# Side-chain changes in a minibinder against a DUF429 protein

The target was a DUF429 domain-containing protein from Alphaproteobacteria, possibly just one domain of it.

Target sequence: MTVFLGYDPGGKGKNGVAAIRVISDEPEVVAKATVRDAAEALSWLEDYAKTAVALGIDTLLAWSPKGGRACDDALRRKYGGNSVVAQNSLYSSMTLNGAIVAKRLGLPVYESHPKLLLRVSSENGIREIYDDAVSATEADHEGDAIVAAWCAAMGHSRKWAVDLYMDVEDDIELVVPEARYPWFEKI

The binder was a 66-residue helical miniprotein, starting from: MKDLAELLEEYEEKGDIQEVIDVLIEIFLEKLDKKTTLEEREELMDENNKLFKELMKKIRKKIKNR

Co-folded model of the target and the binder:
């Protein structure tokens, strides 16, 4: 039984972790939690390392030496509004925390943007699971981790063929080696 | 434990952000594996994040000045 992991880095006590299965193209939550920090997230996720095949992380995993990333510009151009957060993720402890978890687990790693994905896609199954998680905890950390795991599942299985790091020409540097940024449609 | 100056030297020598970040993470993980208390772990996390932010500030400044 294959498992996909999700990690939503955040401040103290505001970190989401999740493990999901995908059965007949539908997500099923195996486990989820809100944890204190990256160290607790790593400990929690390590319990699934033997059955996990990929990890999705809700933070930027690549850095542009000259400023913002072209993939973020392309997303903003296609979907409008303020769909992209701060350009310099390497100034954020969230990217470092993501890299720490990724390094120790040694799984294929996928960047995700859960809130943008939910806003612009028709992912009904994952949306219902997200809404349930947010309702149960009155916070979005676990829901964001679940969606991150889903993005990893779709990228790892190649059901989403688009990779925003590869398909958008840019001078980015990967913070996490071989990280990918799967997306459900061409931008 | 490496400090900010040593990490900056690593960046100057290797010129690759991934390698510098890998060094920082390995040091952090080695300390984490020593089964620190929750309080010690929180201090380690805070110190690591602070060092990272300072390092990235200096690296960006070097890139801008080229």
């Amino acid at each position: 039984m294959t498992v996909f992991l999700g990690y939503d880095p955040g401040g103290k006590g505001k970190n989401g972790v999740a493990a999901i299965r995908v059965i007949s193209d539908e997500p099923e939550v195996v486990a989820k939690a809100t944890v204190r920090d990256a160290a607790e997230a790593l400990s929690w996720l390590e319990d699934y390392a033997k059955t996990a095949v990929a990890l999705g992380i809700d933070t930027l995993l690549a850095w542009s030496p000259k400023g913002g990333r072209a993939c973020d510009d392309a997303l903003r151009r296609k979907y409008g509004g303020n769909s992209v957060v701060a350009q310099n993720s390497l100034y954020s402890s969230m990217t470092l925390n993501g890299a720490i978890v990724a390094k120790r687990l040694g799984l294929p790693v996928y960047e995700s943007h859960p809130k943008l994905l939910l806003r612009v896609s028709s992912e009904n199954g994952i949306r219902e699971i997200y809404d349930d998680a947010v309702s149960a905890t009155e916070a979005d950390h676990e829901g964001d981790a679940i969606v991150a795991a889903w993005c990893a599942a779709m990228g790892h299985s190649r059901k989403w063929a688009v990779d925003l790091y590869m398909d958008v020409e840019d001078d980015i540097e990967l913070v996490v080696p071989e990280a990918r940024y799967p997306w459900f449609e061409k931008i | 434990m490496k400090d900010l100056a040593e990490l900056l030297e690593e960046y100057e020598e290797k010129g690759d952000i991934q390698e510098v970040i890998d060094v920082l993470i390995e040091i952090f993980l080695e300390k984490l594996d020593k089964k620190t208390t929750l309080e010690e772990r929180e201090e380690l996390m805070d110190e690591n994040n602070k060092l990272f932010k300072e390092l990235m500030k200096k690296i960006r400044k070097k890139i801008k000045n080229r």

The target site combined helices and loops. It included nonpolar residues (W63, L90, L96, I100, V175), basic ones (K12, R36, K103, R104) and acidic ones (D37, E173), and the binder faced it with its second and third helices. All structures and binding changes here were computed predictions, not experimental observations. Each variant was made from the working design, the best up to that point, and compared with it.

## 1. F to Y at position 52

Changing F to Y at position 52, in helix 3, was predicted to be helpful. The ring still lay against target S92 and L96, and tyrosine added a hydrogen bond to the backbone of target L90. Binder K57 also reached target Y91. The hydroxyl probably supplied a polar anchor without sacrificing aromatic packing. This became the working design.

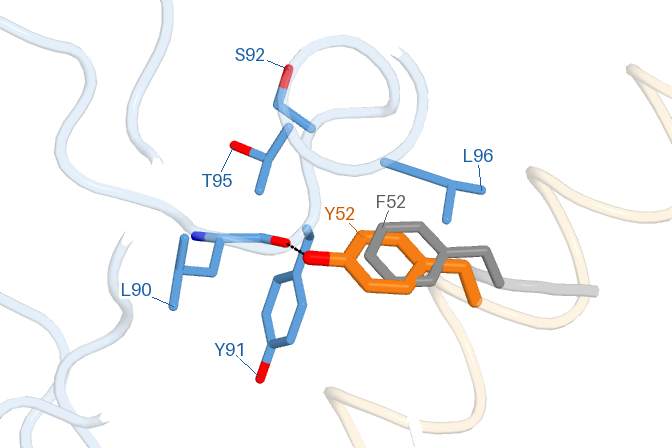
F to Y at position 52, with the old side chain gray, the new one orange, and target residues including L90, S92 and L96 blue. Here and below, any dashes link polar atoms that lie close in one sampled model; some don't hold up in repeat predictions, and the text doesn't count them.

## 2. I to V at position 17

Predicted affinity was about the same with I to V at position 17, in helix 2. The shorter side chain kept touching target W63 but no longer reached E173, and binder D22 lost its salt bridge to target K103. Neither lost contact seemed essential. The change was not kept.

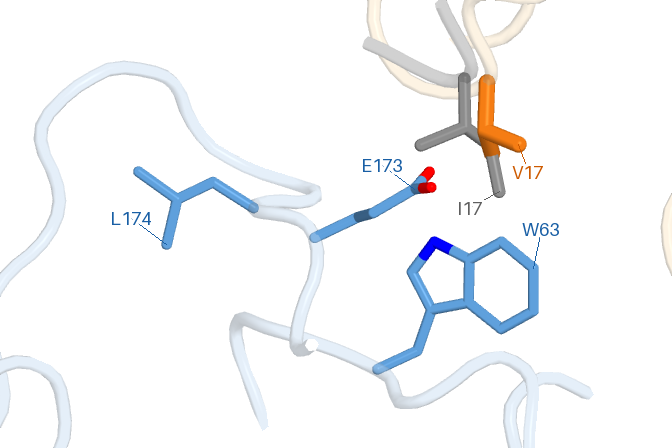
I to V at position 17, beside target W63, E173 and L174.

## 3. E to D at position 42

The helix 3 change E to D at position 42 was predicted to be harmless. Either acid paired with target K12 and R36, which may explain the tolerance, although aspartate sat near the similarly charged target D37. The working design retained glutamate.

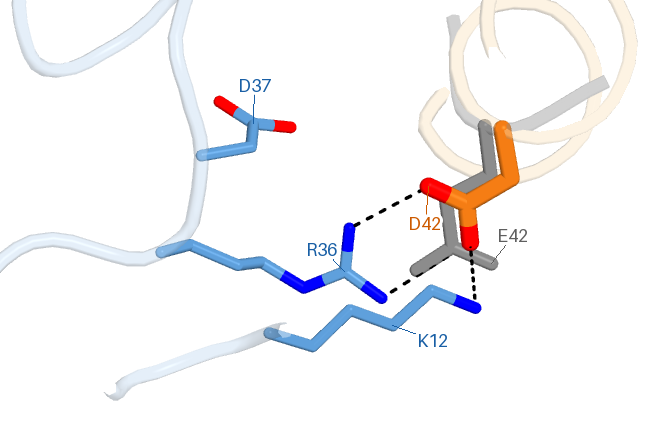
E to D at position 42, with target K12, R36 and D37.

## 4. L to M at position 29, R to I at position 41

Combining L to M at position 29 with R to I at position 41 gave much lower predicted affinity. In helix 2, methionine rested on target R104 as leucine had, while position 41 in helix 3 only grazed the target before and after. Elsewhere, binder E26 and D33 lost their salt bridges to target K103 and R104, respectively. Those losses may have contributed, but neither change could be singled out, and both were dropped.

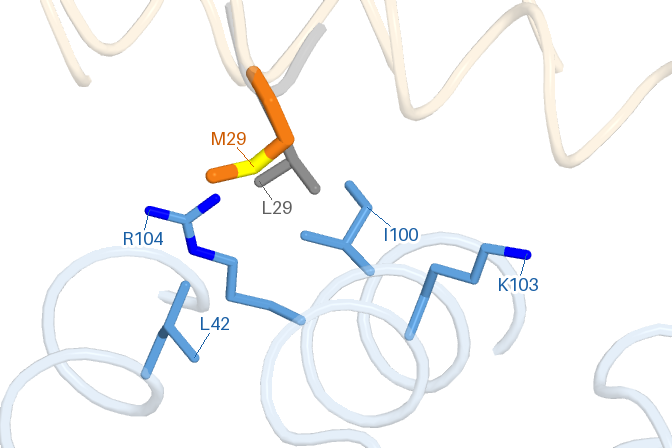
L to M at position 29, near target I100, K103 and R104.

## 5. F to L at position 28, R to V at position 41, E to Q at position 42

This variant carried F to L at position 28, R to V at position 41 and E to Q at position 42, and was predicted to bind far worse. Previously, binder F28 had covered target I100, and binder E42 had paired with target K12 and R36. The new complex could not be modelled reliably, so the missing ring and charge were only plausible causes. All three changes were discarded.

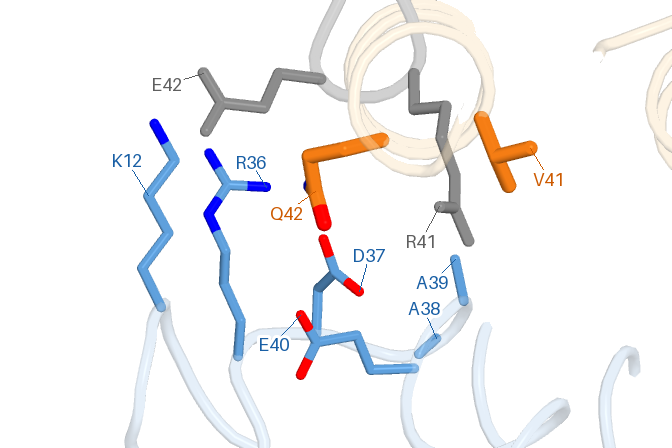
E to Q at position 42 and R to V at position 41, near target K12, R36 and A39.

## 6. I to Q at position 25

On its own, I to Q at position 25 was predicted to destabilize the complex greatly. This helix 2 isoleucine had nestled among target A99, I100 and K103. No dependable placement emerged for the variant, but burying an amide against a largely nonpolar surface would probably cost hydrogen bonds to water without replacing them. Isoleucine stayed.

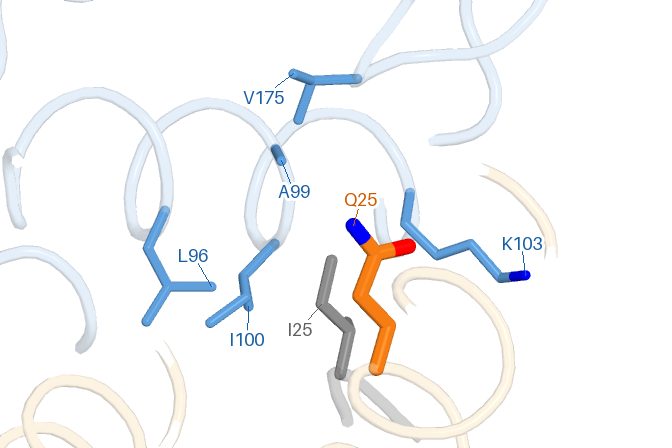
I to Q at position 25, among target L96, A99, I100 and K103.

## 7. D to N at position 33

Predicted affinity was lower after D to N at position 33, in helix 2. The salt bridge to target R104 became a hydrogen bond, and binder E26 lost contact with target K103. Because the two side chains are similar in shape, the negative charge probably mattered. The change was set aside.

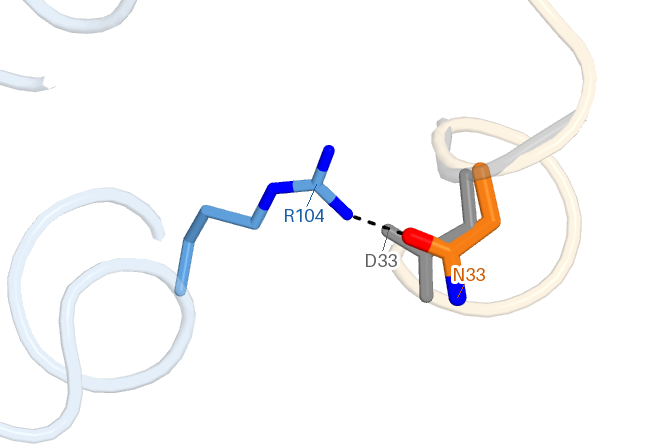
D to N at position 33 beside target R104, with the old binder overlaid on the new pose.

## 8. L to Y at position 32, R to Q at position 66

With L to Y at position 32 and R to Q at position 66, the variant was predicted to bind better. In helix 2, tyrosine kept leucine's contact with target A39 and extended to target L42. Binder L38 shifted from target R36 to A39 and E40, and binder E42 lost its pairing with target K12. Terminal position 66 had no lasting target contact either way, making the larger ring the likelier contributor, though it was not tested alone. Both changes entered the working design.

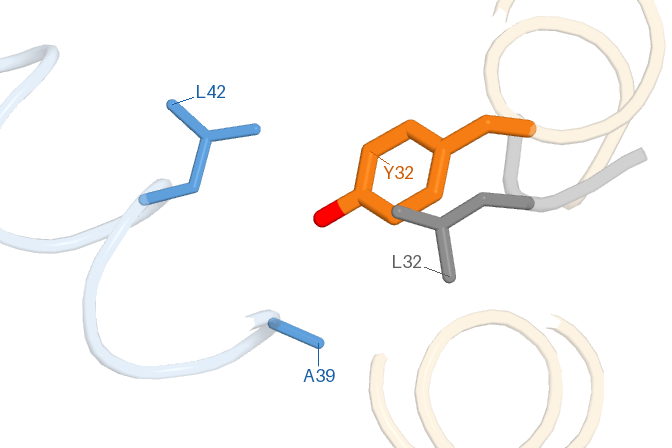
L to Y at position 32, with target A39 and L42.

## 9. Q to T at position 18, I to L at position 27, L to E at position 38

Together, Q to T at position 18, I to L at position 27 and L to E at position 38 were predicted to stabilize the complex. In helix 2, threonine leaned on target V175, whereas glutamine had touched P177, and position 27 stayed out of steady contact. In helix 3, glutamate traded leucine's packing against target A39 and E40 for a salt bridge with R36. Either the compact threonine or the charge pairing could have helped. All three changes were carried forward.

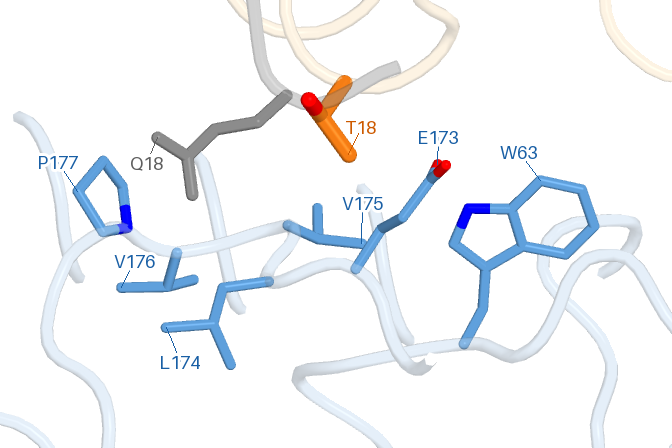
Q to T at position 18, near target E173, V175 and P177.

## 10. Y to R at position 32, Y to V at position 52, R to K at position 60

The combination of Y to R at position 32, Y to V at position 52 and R to K at position 60 was predicted to be very harmful. In the working design, both tyrosines combined packing with hydrogen bonds, Y32 to target S43 and the A39 backbone, and Y52 to the target L90 backbone. Binder R60 lay against target Y91. Removing the rings was a likely cause, but the variant's binding geometry was too uncertain to tell. Nothing was kept.

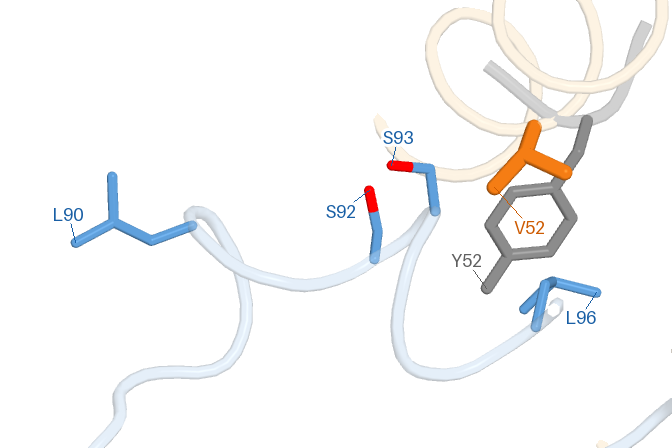
Y to V at position 52, with target L90, S93 and L96.

## 11. Y to M at position 52, M to Y at position 56

Swapping residues in helix 3, Y to M at position 52 and M to Y at position 56, left predicted affinity far lower. Methionine still touched target S93 and L96 but lost both packing and hydrogen bonding with L90. The new tyrosine met target S92 instead of L90 and Y91. Relocating the ring apparently did not restore the hold on this loop, and the swap was dropped.

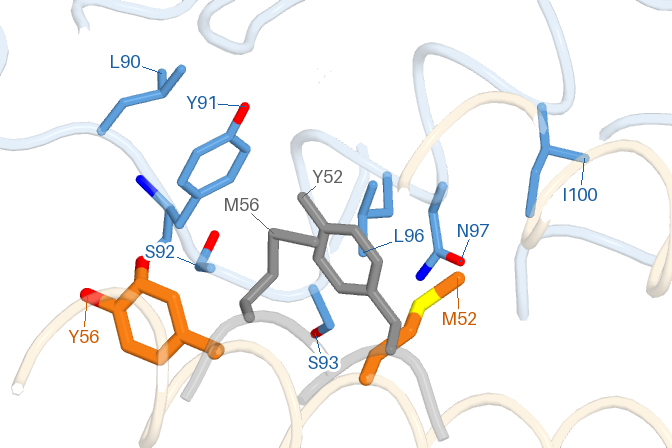
Y to M at position 52 and M to Y at position 56, near target L90, Y91, S92 and L96.

## 12. I to V at position 21, D to N at position 22

Making I to V at position 21 and D to N at position 22, both in helix 2, left predicted affinity roughly unchanged. Valine touched target W63 rather than V175. Asparagine replaced the salt bridge to target K103 with a hydrogen bond, and binder E26 also let go of that lysine. Charge pairing with K103 thus looked dispensable here. The working design stood.

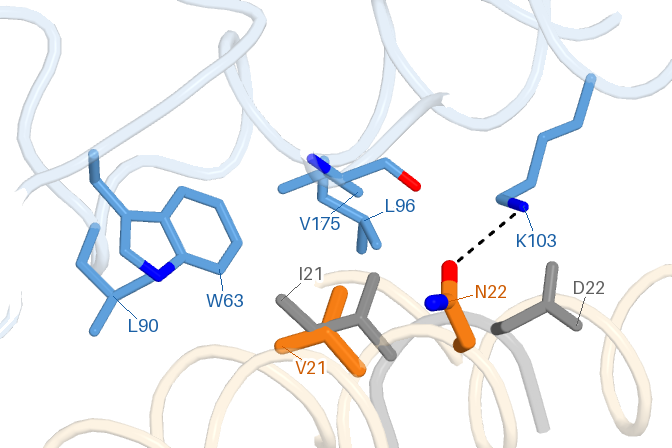
I to V at position 21 and D to N at position 22, with target W63, K103 and V175.

## 13. E to D at position 26, L to E at position 29

A variant with E to D at position 26 and L to E at position 29, both in helix 2, was predicted to bind much worse. Aspartate kept the salt bridge to target K103 but lost the packing. Glutamate retained leucine's contacts with target K103 and R104 and even added a salt bridge to R104, while binder I25 slipped off target L96. The contacts did not clearly explain so large a drop, though partly burying a charge may have been costly. Neither change was kept.

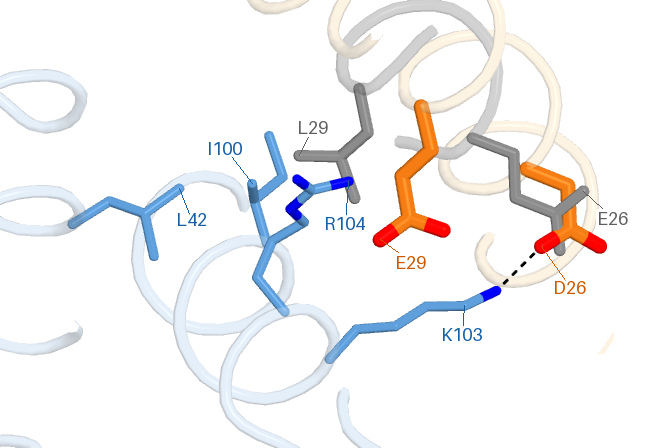
L to E at position 29 and E to D at position 26, near target I100, K103 and R104.

## 14. M to A at position 56

Trimming M to A at position 56 was predicted to be harmful. Alanine still touched target Y91 but not L90, and new contacts from binder R60 and I63 to that tyrosine apparently did not compensate. As in variant 11, reaching target L90 seemed to matter. Methionine was retained.

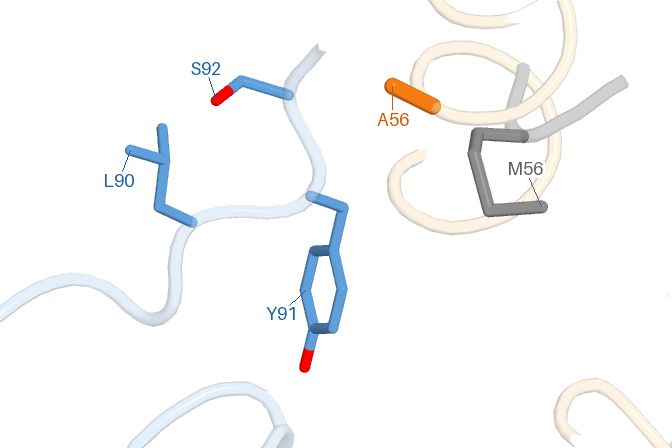
M to A at position 56, beside target L90, Y91 and S92.

## 15. T to Y at position 18

Changing T to Y at position 18 was predicted to destabilize the complex severely. Tyrosine lay against target P177 instead of V175. Binder I17 moved from target L90 to E173, and binder L24 lost target L96. The V175 contact had disappeared without penalty in variant 12, so the likelier problem was the bulky ring displacing helix 2. The change was discarded.

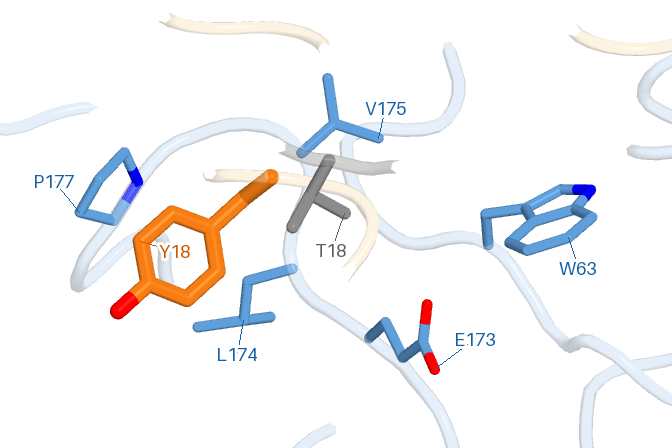
T to Y at position 18, near target E173, V175 and P177.

## The resulting design

Variant 9 was the best overall and was predicted to bind far better than the start. It carried T18, L27, Y32, E38, Y52 and Q66.

Final sequence: MKDLAELLEEYEEKGDITEVIDVLIELFLEKYDKKTTEEEREELMDENNKLYKELMKKIRKKIKNQ

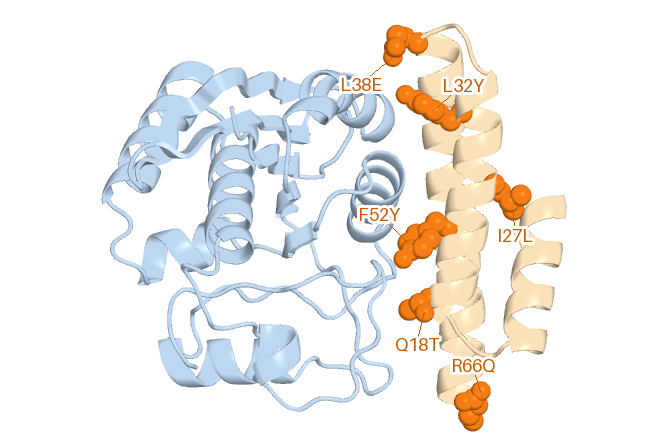
The final complex, with the target pale blue, the binder pale orange, and side chains that differ from the start as orange spheres.

## What this target wanted from a binder

The predictions favored a nonpolar center on helix 2, with binder I25 and its neighbors L24, F28 and L29 covering the target helix from L96 to R104. Around it, they favored tyrosines able to both pack and hydrogen-bond, at binder position 52 and probably 32, plus a methionine at 56 to reach target L90 and a compact residue at 18.

Among charged contacts, the clearest preference was for an acid at binder position 33, facing target R104. Acids at 38 and 42 also complemented the target's K12 and R36 patch, though their benefit was not isolated. Conservative changes at binder positions 17, 21 and 22 were tolerated, as was a shorter acid at 42.

The predictions argued against a polar residue at binder position 25, a bulky ring at 18, a neutral amide at 33 and truncation at 56. Combined changes also cast doubt on an acid at 29 and on removing the rings at 28, 32 or 52.